# Nanobody design against a bacterial FAS1-like dehydratase domain-containing protein

Target, a FAS1-like dehydratase domain-containing protein: MPEEEEIKSLITDEHRAVIGVKGAPATIIVTEKDAHRMRDELQDKDPRWADGTGMAPPYVIAAFGGPRRNMPMILPNGLLTQQEWKFSRALKIGEELTAVASVFDIRDRLGGRYGYSVLVTTTTDYFDTEGNHVASALATLTQFDPKSAKKGGGE

Starting nanobody, numbered sequentially along the chain: EVQLVESGGGTVQPGGSLRLSCEVSGTFSVIFIMGWDRQAPGKQRELVATIKGSTRPVYADSVKGRFAISRDKDKNTVYLEMNNLKPEDTAVYYCDVLLRLRRTGEIIESWGQGTQVTVSS

Here is the predicted structure of the unmutated complex.
């Protein structure tokens, strides 16, 4: 059997040094408008967060983008390939949250649709004004070079 | 103003133990994240361990099972218990916090000056 071609990693020590580095925090206000819109889109009729209750379902946080500061772009294209949310509690309408993003993991992979790819996973953490951790999100951006991906069509 | 005072570094032989501490003082309303980074000679800074609020700690793979981070929120202090130390653990260790300043409400990240840990035979 011929030996497989060795692929050199594009992940440098400088890239790995970004793991754990926090981006600029963002302030999020949970509004009734956002809560209402998200409930309507999901057809969520649970009376716990109906209009006027002052409560919102925890998934409303997903309507807010977290900062993605400090995420290295190692290859020219990226596709969101995994997203996971964990929630500690329901939200209160009007509450202020602090969102902080950081790089959680960087690894590469050979094979599949994209050939060589780099998986950059970020975490976004949400805190209330008392410093309690309210929610977290993990998101994986699979980065690839279009020249390494199987060509599908023309321009 | 916020001050971070690190202590507990030193020189130990391989297999030894050290306990680092970092006390945060000053005019802040809340600390969101406390943790430890390290920088070895000729290497980039790396995350060692972190606590986000009161959640389960997160560790770098190289220290899992050997290091334990803990927080005493009454004293605004974070600790790093380092066991079974190896020469590759030699580095300057920095306390790292994310907090809200009381005066301005601004959220800042602040680091200590570092404490040296040396593991040598």
């Amino acid at each position: 059997m011929p030996e497989e071609e060795e692929i050199k990693s594009l992940i440098t020590d400088e890239h790995r040094a970004v793991i754990g580095v926090k981006g600029a925090p963002a302030t999020i206000i949970v509004t009734e408008k956002d809560a209402h819109r998200m409930r309507d889109e999901l057809q969520d009729k649970d009376p716990r967060w109906a209009d006027g209750t002052g409560m919102a379902p925890p998934y409303v946080i997903a309507a807010f983008g977290g900062p993605r500061r400090n995420m290295p772009m190692i290859l020219p294209n990226g596709l969101l390939t995994q997203q996971e949310w964990k929630f500690s509690r329901a939200l209160k309408i009007g509450e202020e949250l602090t969102a902080v993003a950081s790089v959680f993991d960087i690894r590469d992979r050979l094979g599949g649709r994209y050939g060589y790819s780099v998986l950059v996973t970020t975490t976004t953490d949400y805190f209330d004004t008392e410093g309690n951790h309210v929610a977290s999100a993990l998101a994986t951006l699979t980065q690839f070079d279009p020249k390494s991906a199987k060509k599908g069509g023309g321009e | 103003e916020v001050q971070l005072v690190e202590s507990g570094g030193g020189t130990v032989q391989p297999g030894g133990s050290l306990r680092l501490s970092c006390e945060v003082s000053g005019t802040f309303s809340v600390i969101f994240i406390m943790g430890w980074d390290r920088q070895a000679p000729g290497k980039q800074r790396e995350l060692v361990a972190t606590i986000k609020g009161s959640t389960r700690p997160v560790y770098a793979d190289s220290v899992k099972g050997r290091f334990a981070i803990s927080r005493d929120k009454d004293k605004n202090t974070v600790y790093l218990e380092m066991n079974n130390l190896k020469p590759e653990d030699t580095a300057v260790y920095y306390c790292d916090v994310l907090l809200r300043l009381r005066r301005t409400g601004e959220i800042i990240e602040s680091w200590g000056q570092g404490t040296q840990v040396t593991v040598s035979s």

All structures, and all gains or losses in binding described here, were computed rather than measured.

## Trial 1

Three binder mutations came together: R to Y at position 56 and P to T at 57 in CDR2, and E to K at 106 in CDR3. None of the old residues touched the target steadily. The variant scored far above the starting design and became the reference. Y56 lay against target H133 and S136, while binder T55 lost H133. The ring may have helped by covering these strand and loop residues, but its effect was not isolated from T57 and K106, which made no steady contact.

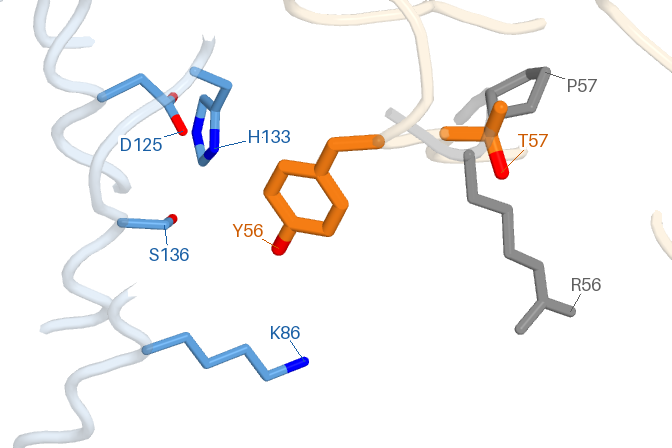
R to Y at 56 and P to T at 57 near target H133 and S136, with old side chains gray, new ones orange and target residues blue. Only one of the repeated predictions is pictured each time, with dashes for its possible hydrogen bonds; the text counts only contacts that most of the models share.

## Trial 2

The mutations were V to Y at position 30, F to Y at 32 and Y to L at 56. V30 had touched target E130; F32, target T98, F127 and G131; and Y56, target H133 and S136. A much weaker binder was expected. The variant could not be placed reliably, and no single mutation could be blamed.

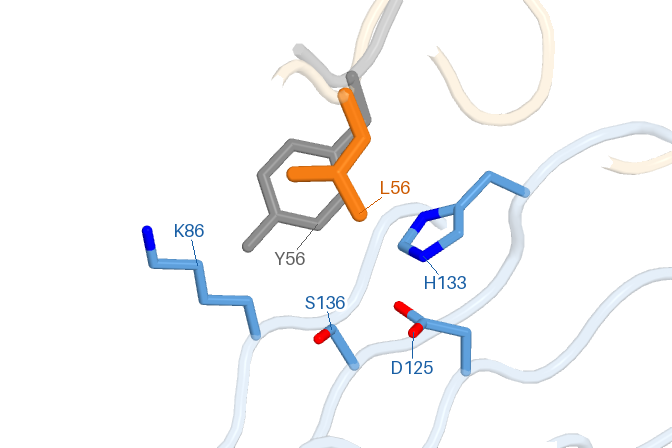
Y to L at 56, laid onto the reference pose near target H133 and S136.

## Trial 3

I became L at position 107, which had rested on target P25 and T98. This scored below the reference. L107 kept P25 but lost T98, and binder I33 and E109 no longer nestled against target K22. Isoleucine's branch near the backbone probably fitted this surface better.

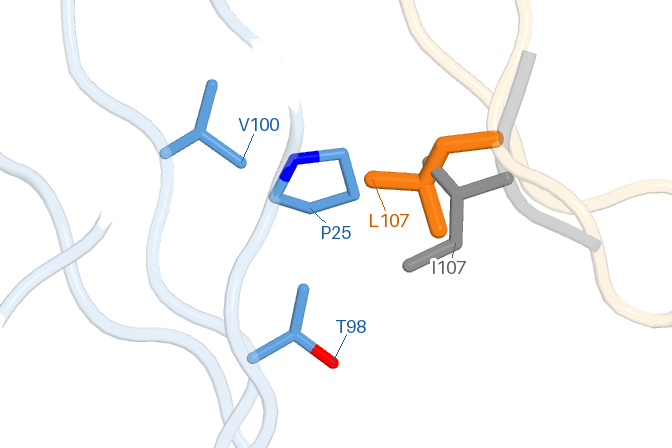
I to L at 107 beside target P25, T98 and V100.

## Trial 4

F was changed to W at position 32, the CDR1 ring lying against target T98, F127 and G131. The result scored far below the reference. No dependable binding arrangement emerged; the larger indole may have overfilled the site.

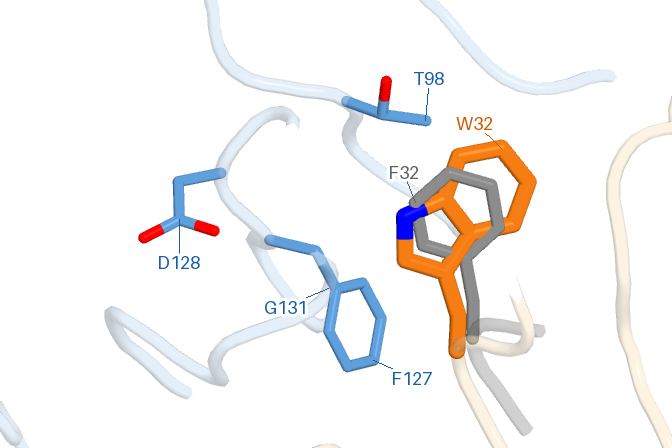
F to W at 32 near target T98, F127 and G131.

## Trial 5

The mutation was F to G at position 32, again at the contact with target T98, F127 and G131. This variant was expected to be a much weaker binder. Its placement was uncertain. Glycine removed the hydrophobic ring and may have loosened the loop, so together with trial 4 this suggested a site sized for phenylalanine.

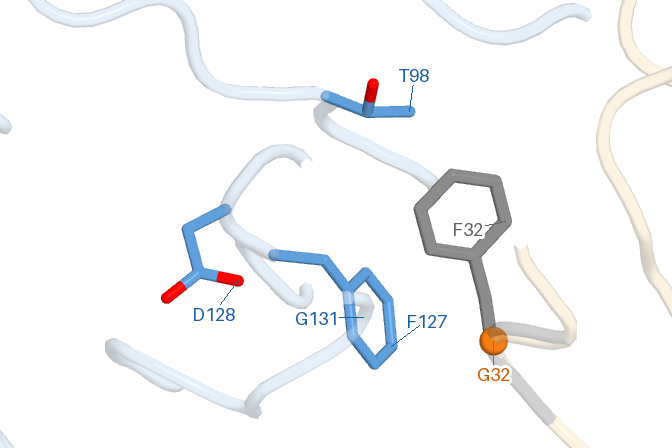
F to G at 32, laid onto the reference pose near target T98, F127 and G131.

## Trial 6

V was changed to F at position 30, next to target E130. It scored far below the reference. F30 spread across target T129, E130 and G131, but the wider contact did not help, perhaps because a bulky nonpolar ring crowded this polar loop.

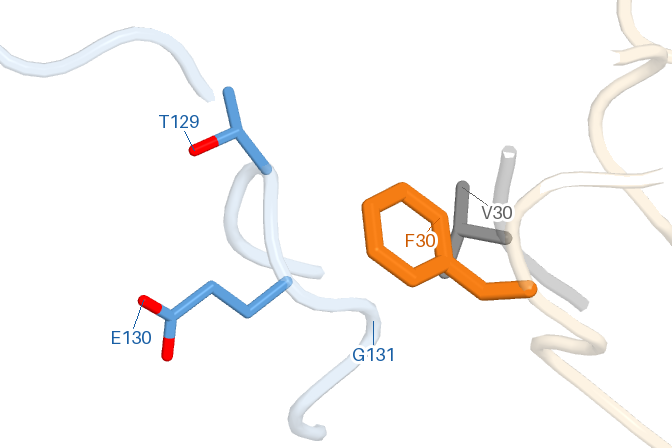
V to F at 30 beside target T129, E130 and G131.

## Trial 7

K became P at position 52. The lysine had touched target D125, F127 and H133, forming a salt bridge with D125. The expectation was a weaker binder. P52 touched the same residues without the salt bridge, so the lost charge pairing was a likely cause, though proline may also have strained CDR2.

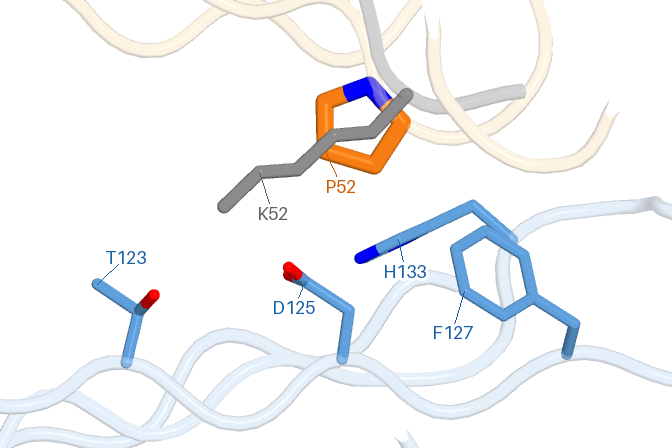
K to P at 52 near target D125, F127 and H133.

## Trial 8

V was changed to A at position 30, the contact with target E130. The variant scored above the reference and replaced it. A30 still touched E130. Given the phenylalanine result, a smaller side chain probably sat more comfortably against this loop.

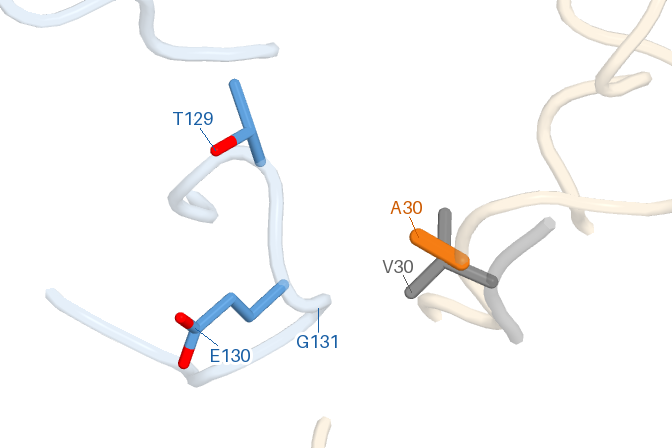
V to A at 30 beside target T129, E130 and G131.

## Trial 9

This trial combined A to G at position 30, F to Y at 32 and K to R at 106. A30 had touched target E130, and F32 target T98, F127 and G131; K106 had no steady partner. The combination scored far below the reference, with no reliable placement. Tyrosine at 32 was shared with trial 2, making its hydroxyl a suspect, but it was never tested alone.

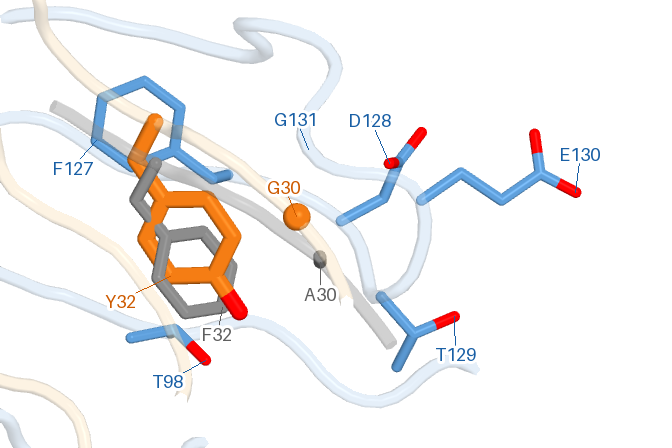
F to Y at 32 and A to G at 30 near target T98, F127, E130 and G131.

## Trial 10

The mutations were F to W at position 32, Y to K at 56 and I to N at 107. The old residues had touched, respectively, target T98, F127 and G131; target H133; and target P25 and T98. A far weaker binder was expected. The nanobody docked differently: K56 met target D34 and F64, N107 grazed target L79, and W32 had no steady partner. Changing several hydrophobic contacts at once probably undid the original fit.

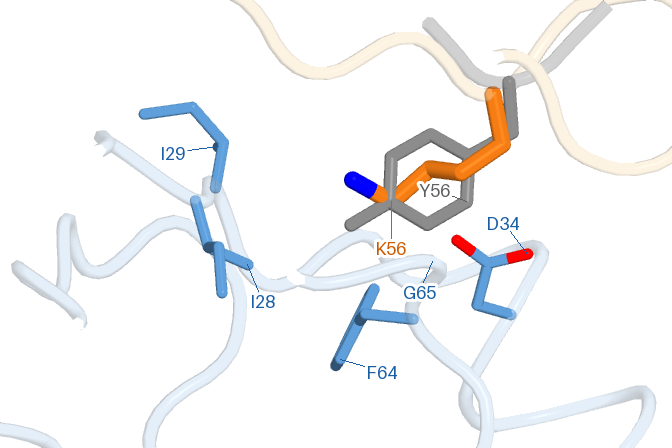
Y to K at 56 near target D34 and F64, with the old binder laid onto the new pose.

## Trial 11

R became S at position 103, a CDR3 residue without steady target contact. This was expected to be a stronger binder and became the reference. S103 also stayed clear of the target, while binder K52 regained its contact with target H133. The contacts did not clearly explain the gain.

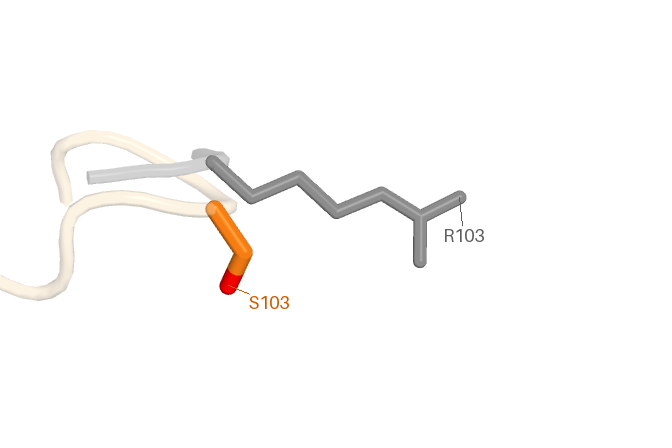
R to S at 103, with no target residue close enough to draw.

## Trial 12

E was changed to L at position 109, which had leaned on target K22 and formed a salt bridge with it. The variant scored far below the reference and could not be docked with confidence. Leucine could not pair with the lysine's charge, which likely explained the drop.

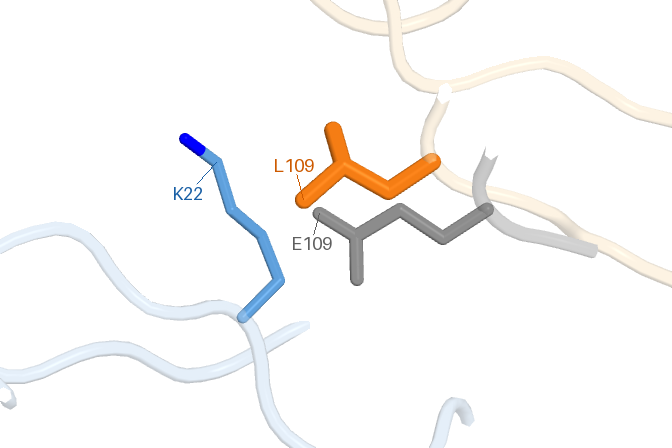
E to L at 109 near target K22.

## Trial 13

The mutations were A to V at position 30, V to I at 58 and K to E at 106. A30 had touched target E130 and V58 target F104, while K106 had no steady contact. Together they scored far below the reference, and the binding geometry was uncertain. Valine at 30 had been less favorable than alanine before, but the three effects could not be separated.

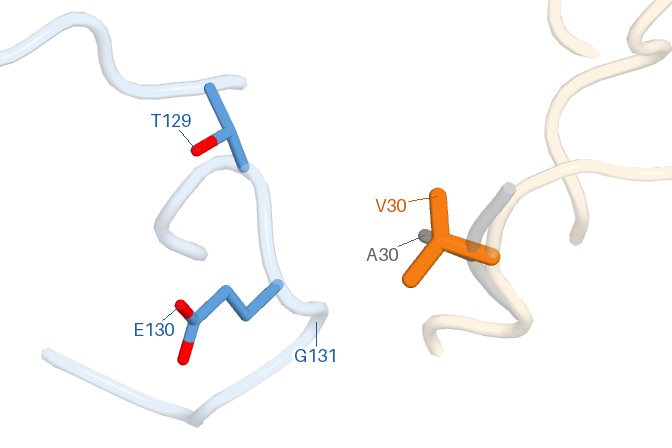
A to V at 30 beside target T129, E130 and G131.

## Trial 14

L became W at position 98, which had sat against target K22 and V100. The variant was expected to be a much weaker binder. No trustworthy complex resulted; tryptophan was probably too large for the space between the lysine and valine.

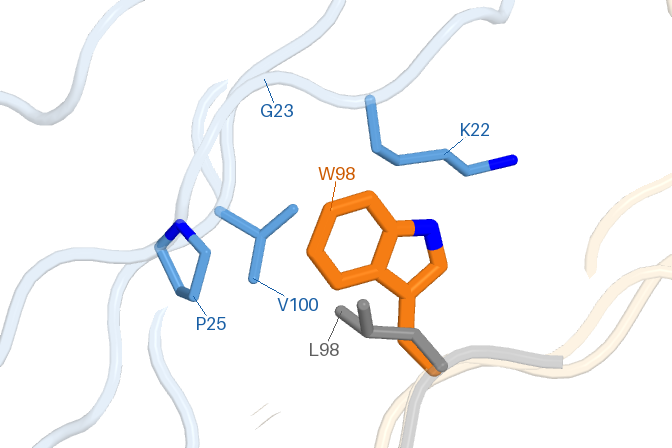
L to W at 98 near target K22, P25 and V100.

## Trial 15

This trial changed K to S at position 52, Y to F at 56 and R to V at 100. K52 had paired with target D125 and touched F127 and H133, and Y56 had touched target H133. R100 had formed a salt bridge with target E96 and a hydrogen bond to T98. The variant scored far below the reference, without a dependable placement. Removing both positive charges plausibly contributed, though no mutation was isolated.

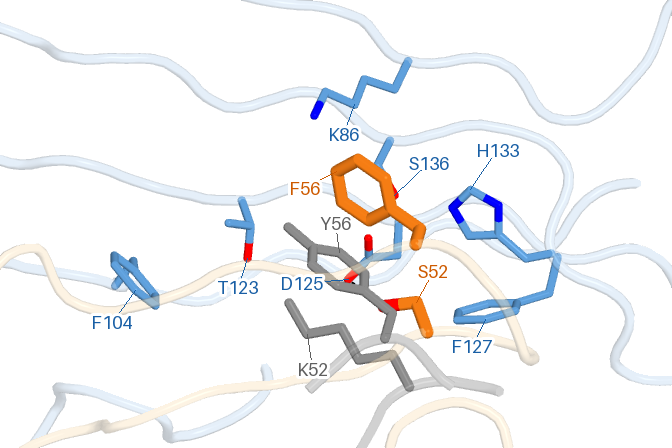
K to S at 52 and Y to F at 56 near target D125, F127 and H133.

## Trial 16

I was changed to T at position 33, which had lain against target K22 and F127. A far weaker binder was expected. Its position on the target was uncertain; smaller, polar threonine probably covered the phenyl ring and the lysine's carbon chain poorly.

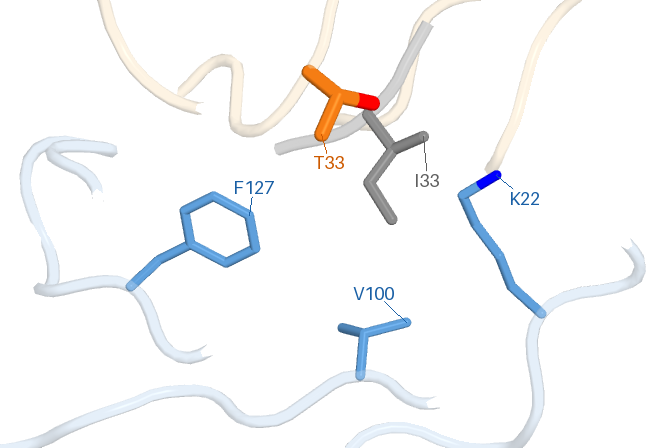
I to T at 33 near target K22, V100 and F127.

## The final design and what the target favored

The best design came from trial 11 and carried A30, Y56, T57, S103 and K106. It scored far above the start, with a confidently predicted interface.

Final sequence: EVQLVESGGGTVQPGGSLRLSCEVSGTFSAIFIMGWDRQAPGKQRELVATIKGSTYTVYADSVKGRFAISRDKDKNTVYLEMNNLKPEDTAVYYCDVLLRLRSTGKIIESWGQGTQVTVSS

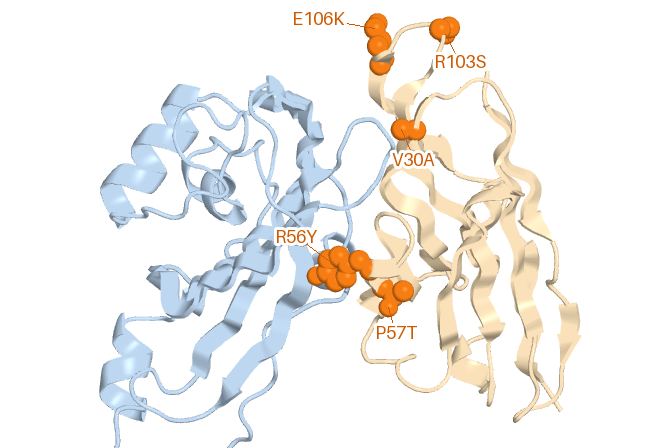
The final complex, with the target pale blue, the binder pale orange and side chains differing from the start as orange spheres.

The predictions favored closely fitted hydrophobic side chains on the binder: F32 against target T98, F127 and G131, I33 against target K22 and F127, L98 against target K22 and V100, and I107 against target P25 and T98. Beside target E130, they preferred a small alanine at binder position 30. Binder Y56 against target H133 was part of the largest gain, but was never tested alone.

They also favored complementary charges: binder K52 with target D125, and binder E109 with target K22. The modelled salt bridges from binder D96, R100 and D61 to target K22, E96 and R107, respectively, fitted this pattern but were not tested individually.

The changes to avoid, by these predictions, were extra bulk at binder positions 30, 32 and 98, smaller side chains at 32 and 33, leucine at 107, and loss of the charges at 52 and 109.